# Designing a nanobody against a PepSY-like protein

The target is a beta-lactamase-inhibitor-like, PepSY-like domain-containing protein from Chitinophagaceae. The site spans several strands and their neighbouring loops, mixing acidic, aromatic and aliphatic side chains.

Target sequence: MELKPTYGIGDFKFGMKAADVIAKLGKPDKMYEDEEDENELIYQYNKSKLKFTFYQDHDGKLGYITCSNPTLTYQGKSVIQAPVEVVINEVFGNIQDWQEEDYNSFTTYISEKQWLVINAEYDEVTDIELGVPVKNDEEYDWR

Starting nanobody: DVQLVESGGGLVQPGGSLRLSCAASESILSILRLAWYRQGPGEQRELVAVITLGNKRKYADSVKGRFTISRDNAKNMVYLLMSNLRPEDTAVYYCNRGKDGPWGQGTQVTVSS

Every structure and effect on binding here is a computed estimate, with nothing measured. Numbering runs sequentially along each chain, without an antibody scheme. Each round builds on the parent, the best design so far.

## Round 1: L32Q

Leu32, in the binder's first recognition loop (CDR1), rests against the target's Ile110, Trp115 and Val117. It becomes glutamine, and predicted binding is essentially unchanged, so the parent stays. Gln32 keeps the Trp115 contact and hydrogen-bonds to the Glu112 backbone, perhaps offsetting lost hydrophobic packing.

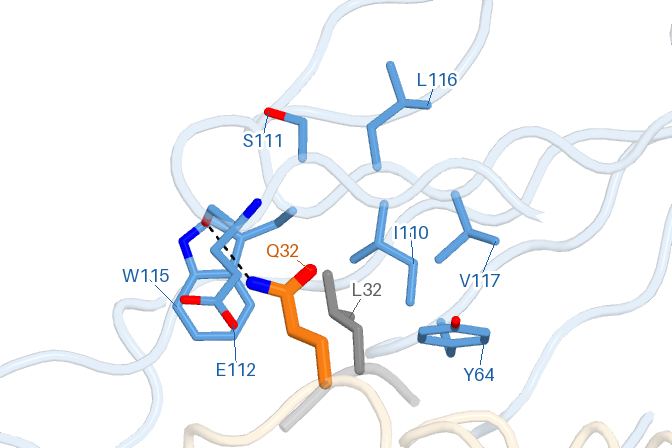
L32Q near Ile110, Glu112 and Trp115, with the old side chain gray, the new one orange and target residues blue. Here and below, any dashes link polar atoms that lie close in one sampled model; only those that persist from model to model count as bonds in the text.

## Round 2: S30R

CDR1's Ser30 hydrogen-bonds to the target's Asp137. For arginine, the computed verdict is beneficial, and S30R is kept. Arg30 forms a salt bridge with Asp137 and lies against Trp115, suggesting that a long, positive side chain suits this acidic loop.

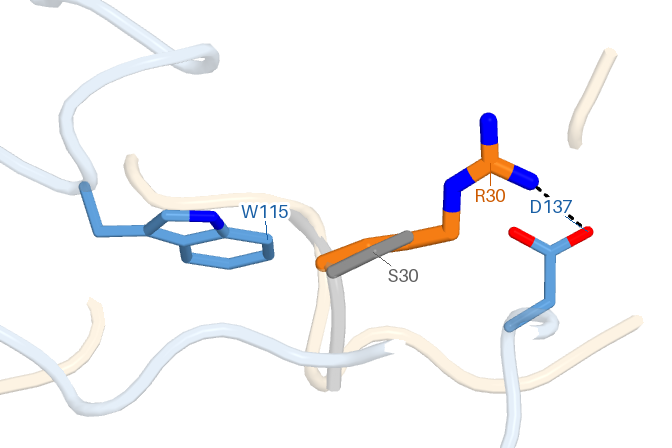
S30R beside the target's Trp115 and Asp137.

## Round 3: L29R

Next door, Leu29 touches the target's Tyr140. With L29R, the binder is predicted to bind far more tightly and becomes the parent. Arg29 pairs with the target's Asp37 and Asp57 and leans on Tyr55, probably exploiting an acidic patch that leucine cannot engage.

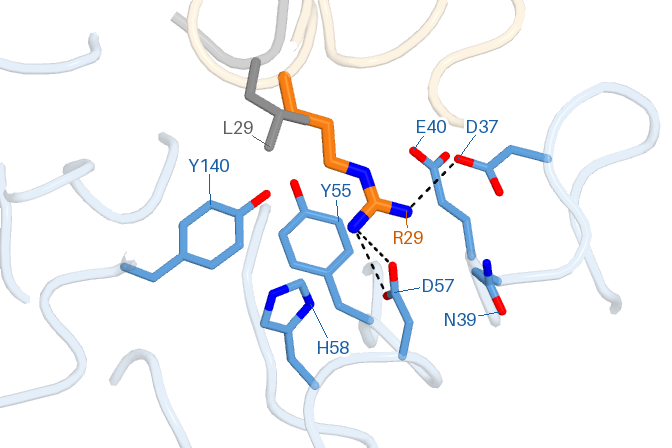
L29R among the target's Asp37, Tyr55, Asp57 and Tyr140.

## Round 4: G98Y

Gly98, in CDR3, only grazes the target's Glu101. If tyrosine goes in, the parent is expected to be matched, so glycine stays. Tyr98 meets the target's Gln99 and hydrogen-bonds to Glu112, without evident benefit.

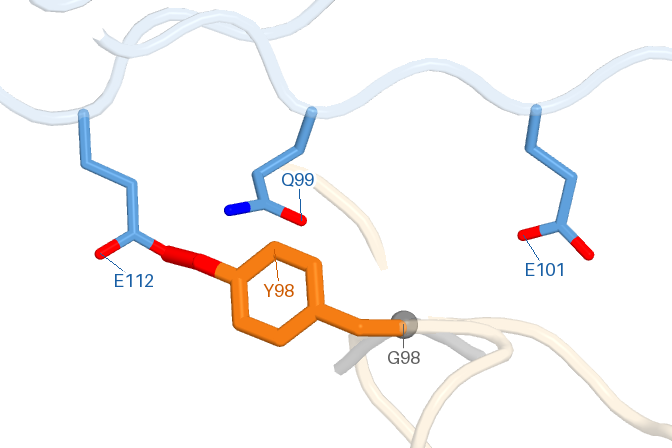
G98Y with the target's Gln99, Glu101 and Glu112.

## Round 5: G98T

The same glycine, at the edge of Glu101, becomes threonine. The predicted outcome is no real change, and the parent stands. Thr98 merely brushes the target's Gln99, probably too lightly to matter.

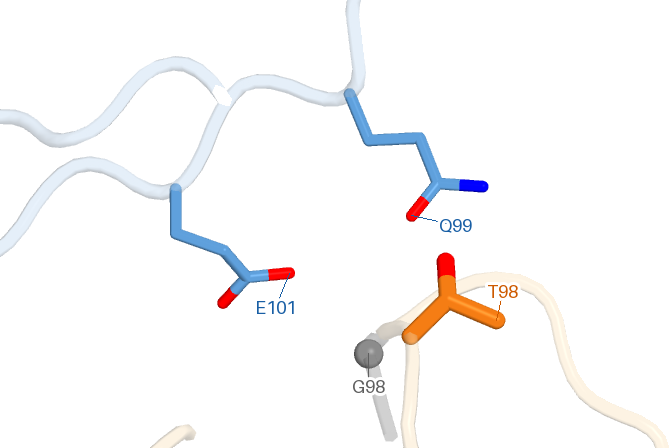
G98T near the target's Gln99 and Glu101.

## Round 6: L53R+K58Y+G98Y

In CDR2, Leu53 sits against the target's Tyr64, while Lys58 touches Phe106 and forms a salt bridge with Glu121. They become arginine and tyrosine, and the peripheral Gly98 becomes tyrosine. The modelled effect is beneficial, and all three carry forward.

Arg53 retains Tyr64, adding a salt bridge to the target's Glu40 and a hydrogen bond to Tyr55. Tyr58 lies across Phe106, Thr108 and Glu121, and the binder's Lys56 takes over the Glu121 salt bridge. Tyr98 again reaches Gln99 and Glu112. Because G98Y alone is neutral, the CDR2 pair plausibly contributes, but neither substitution is isolated.

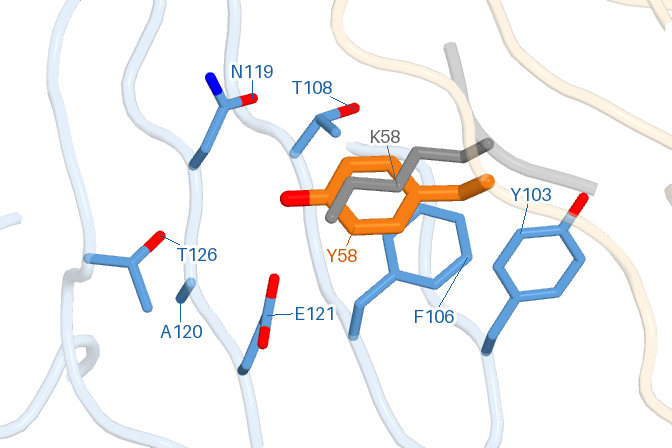
K58Y against the target's Phe106, Thr108 and Glu121.

## Round 7: R57F

CDR2's Arg57 skims the target's Glu36. With phenylalanine, the binder is predicted to hold about as tightly, and the parent stays. Phe57 finds no lasting contact, so this position seems peripheral.

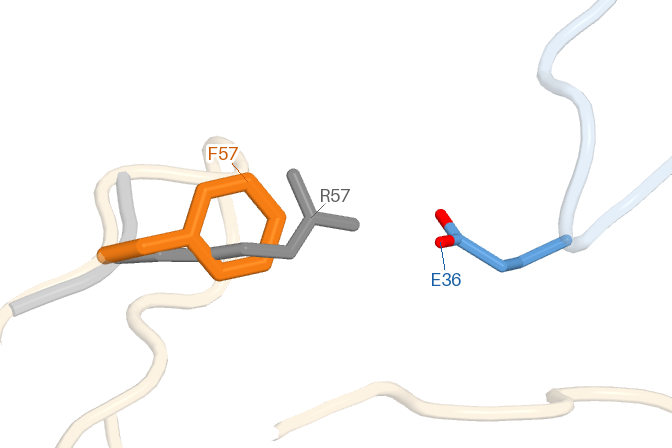
R57F near the target's Glu36.

## Round 8: R29F

The binder's Arg29 now pairs with the target's Asp37, Glu40 and Asp57 and touches Tyr55. A phenylalanine variant is expected to match the parent, which is retained. Phe29 settles against the target's Val134 and Tyr140 instead. Ring packing may substitute for salt bridges in a way the smaller leucine cannot.

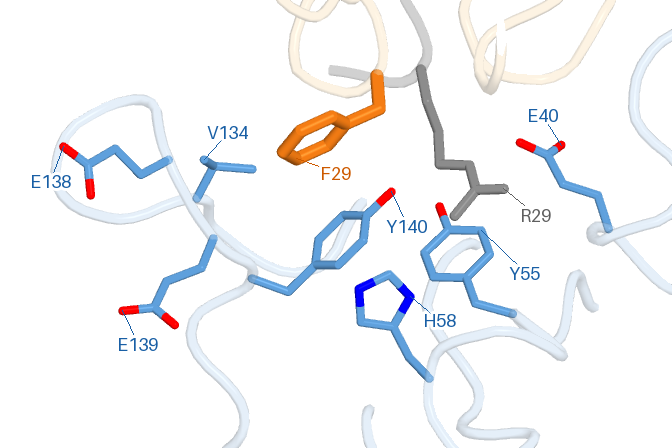
R29F among the target's Glu40, Tyr55, Val134 and Tyr140.

## Round 9: L32I+R53Y+G54Y

The binder's Leu32 contacts the patch around Trp115, Arg53 engages Glu40, Tyr55 and Tyr64, and the Gly54 backbone hydrogen-bonds to the target's Lys51 and Glu129. They become isoleucine, tyrosine and tyrosine. Predicted binding declines steeply, and the set is dropped.

The nanobody shifts on the target. Ile32 loses Val117, and both tyrosines rest on Tyr64 without their predecessors' polar contacts. Crowding in CDR2 is plausible, though this round cannot apportion blame.

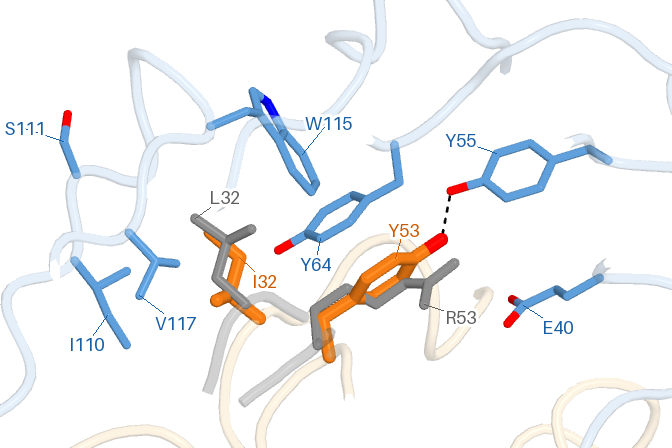
L32I+R53Y with the target's Glu40, Tyr64, Ile110 and Trp115.

## Round 10: R33W

CDR1's Arg33 hydrogen-bonds to the target's Thr108 and the Gln99 backbone, and lies along Glu101 and Ile110. Tryptophan is computed to be inconsequential and is not kept. Trp33 gains packing and a hydrogen bond with the target's Tyr103, perhaps balancing the Glu101 contacts lost by framework residues Tyr37 and Leu47.

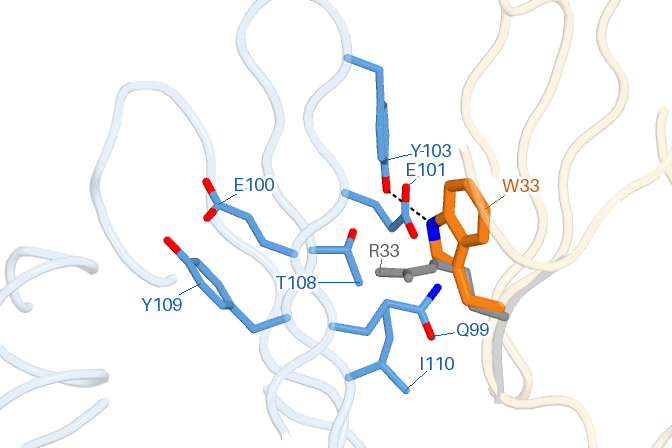
R33W beside the target's Glu101, Tyr103, Thr108 and Ile110.

## Round 11: R33S+Y58W+Y59I

In the binder, Arg33 bonds to Gln99 and Thr108, Tyr58 covers Phe106, Thr108 and Glu121, and Tyr59 brushes Tyr103 and Phe106. With serine, tryptophan and isoleucine in their places, predicted binding is weaker, so the parent stays.

Ser33 touches only the target's Ile110, Trp58 trades Thr108 and Glu121 for Tyr103, and Ile59 has no stable partner. Thinner coverage around Thr108 may be the combined cost.

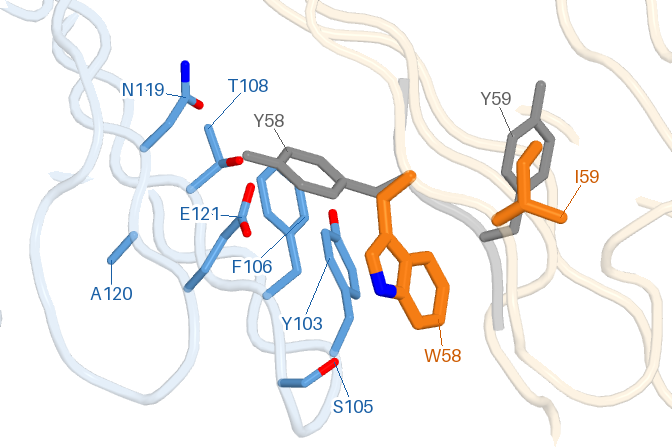
Y58W+Y59I near the target's Tyr103, Phe106, Thr108 and Glu121.

## Round 12: R53Y

The binder's Arg53 contacts Glu40, Tyr55 and Tyr64. If it alone becomes tyrosine, the parent is expected to remain much the better binder. Tyr53 preserves the contacts with both target tyrosines but loses the Glu40 salt bridge. A rigid, neutral ring may fit poorly here, which could also explain much of round 9.

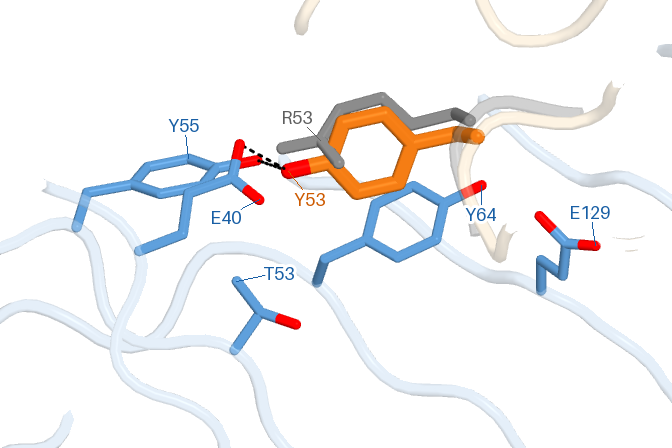
R53Y among the target's Glu40, Tyr55 and Tyr64.

## Round 13: R33Q

The binder's Arg33, bonded to Gln99 and Thr108, becomes glutamine. Predicted binding holds level, and the parent remains. Gln33 hydrogen-bonds to the target's Tyr103 and Thr108 and touches Ile110, suggesting that reach matters more than charge here.

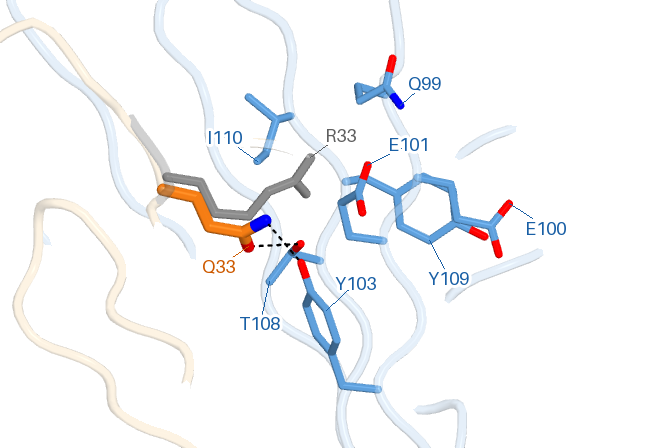
R33Q beside the target's Tyr103, Thr108 and Ile110.

## Round 14: R30K+V50F+R53S

The binder's Arg30 now touches Val134 and bonds to the Asp137 backbone, CDR2's Val50 meets Phe106, and Arg53 spans Glu40, Tyr55 and Tyr64. For lysine, phenylalanine and serine together, the computed verdict is neutral, and none is kept.

Lys30 reaches the target's Glu138 and Tyr140, Phe50 adds Thr108, and Ser53 retains only Tyr64. Either the other substitutions compensate for the missing salt bridge, or a small residue at 53 is easier to accommodate than a ring.

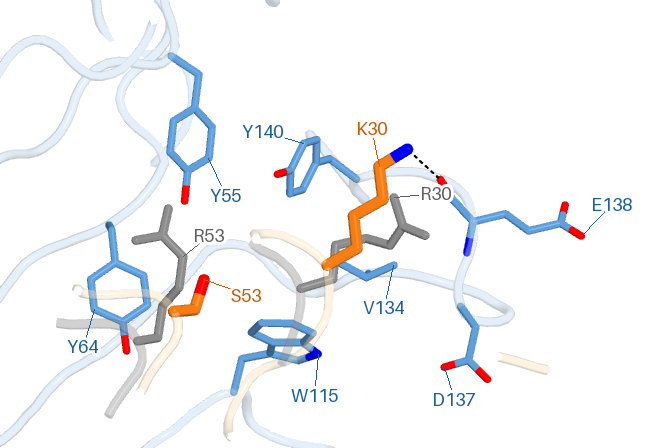
R30K+R53S with the target's Tyr64, Val134, Glu138 and Tyr140.

## Round 15: K99S

CDR3's Lys99 makes only glancing contact with the target's Glu100 and Glu101. With serine, the binder is modelled to bind about as tightly, leaving the parent in place. Ser99 hydrogen-bonds to Glu101 while the binder's Tyr37 stops doing so, possibly an even trade.

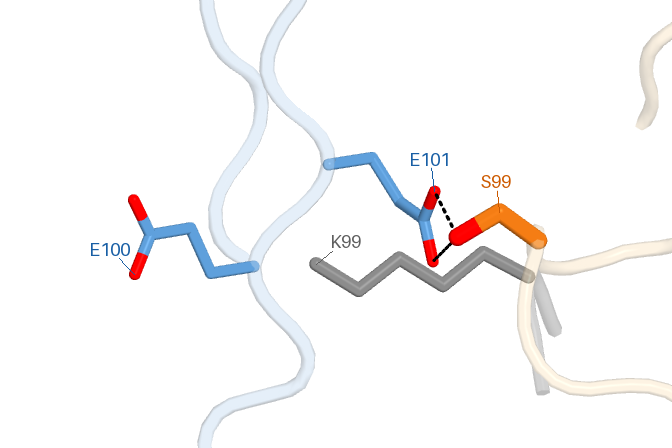
K99S near the target's Glu100 and Glu101.

## Round 16: E26D+Y58S+Y98W

CDR1's Glu26 grazes the target's Asp137, Tyr58 covers Phe106, Thr108 and Glu121, and Tyr98 engages Gln99 and Glu112. If aspartate, serine and tryptophan replace them, the parent is predicted to bind better, so it stays.

Asp26 has no steady partner, Ser58 keeps only Phe106, and Trp98 gains packing but loses the Glu112 hydrogen bond. Removing the ring at 58 is a plausible cause, though it is not tested alone.

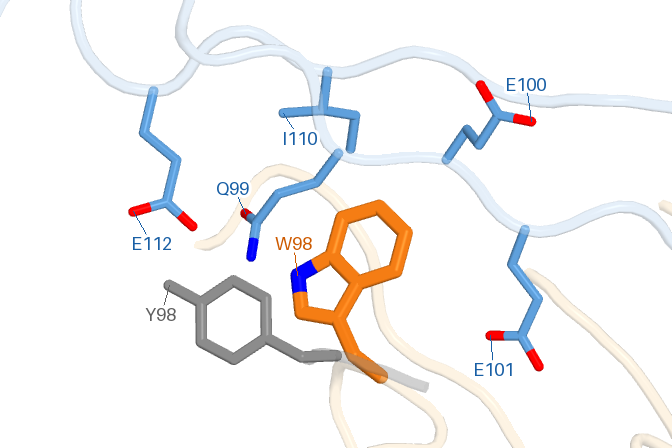
Y98W among the target's Gln99, Glu101, Ile110 and Glu112.

## Round 17: R53F

The binder's Arg53, bonded to Glu40 and Tyr55 beside Tyr64, becomes phenylalanine. The predicted outcome is a large decline, and arginine stays. Phe53 touches both target tyrosines but makes neither polar interaction. As with tyrosine, an uncharged ring seems ill suited to the space beside Glu40.

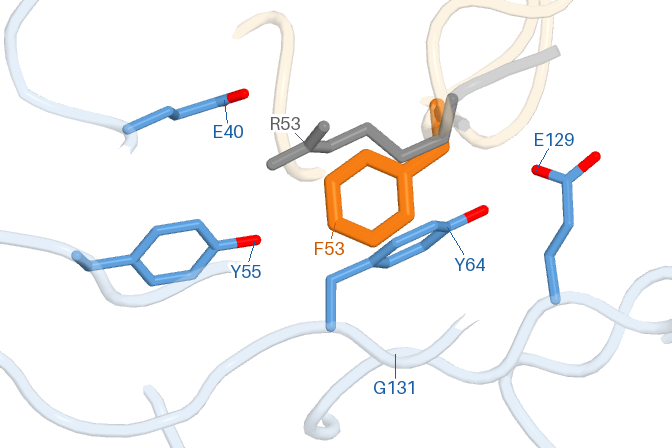
R53F among the target's Glu40, Tyr55 and Tyr64.

## The resulting design: L29R+S30R+L53R+K58Y+G98Y

The round 6 design is the best overall. It has a confidently modelled interface and is predicted to bind far better than the start.

Final sequence: DVQLVESGGGLVQPGGSLRLSCAASESIRRILRLAWYRQGPGEQRELVAVITRGNKRYYADSVKGRFTISRDNAKNMVYLLMSNLRPEDTAVYYCNRYKDGPWGQGTQVTVSS

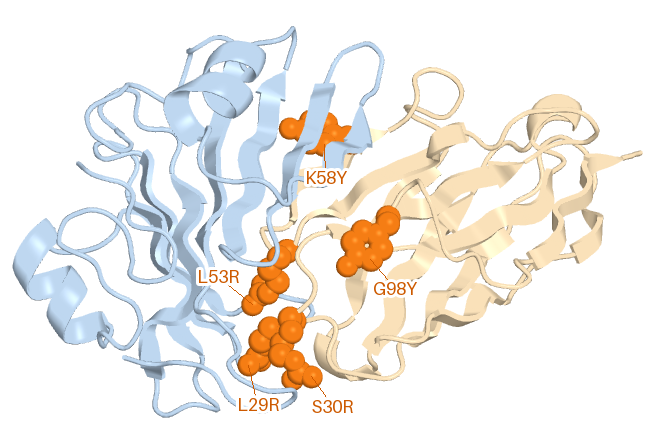
The final complex, with the target pale blue, the binder pale orange and side chains that differ from the start as orange spheres.

## What this target wants

The predictions favor long, positive side chains facing the target's acidic residues. The clearest cases are arginine at binder position 29, near Asp37 and Asp57, and at 30, near Asp137, although phenylalanine at 29 does comparably through different contacts.

In CDR2, they favor arginine at 53 beside the target's Glu40, glycine at 54 with its backbone hydrogen bonds, and tyrosine at 58 over Phe106 and Thr108. The evidence for 54 and 58 comes only from combined substitutions.

Binder positions 32 and 33 cover the surface around the target's Ile110 and are more tolerant: leucine or glutamine serves at 32, and arginine, glutamine or tryptophan at 33. The single substitutions at 57, 98 and 99 make little predicted difference.

Above all, the predictions argue against tyrosine or phenylalanine at 53. They also disfavor the combinations that put bulk at 54 or pull position 58 away from the target's Thr108 and Glu121.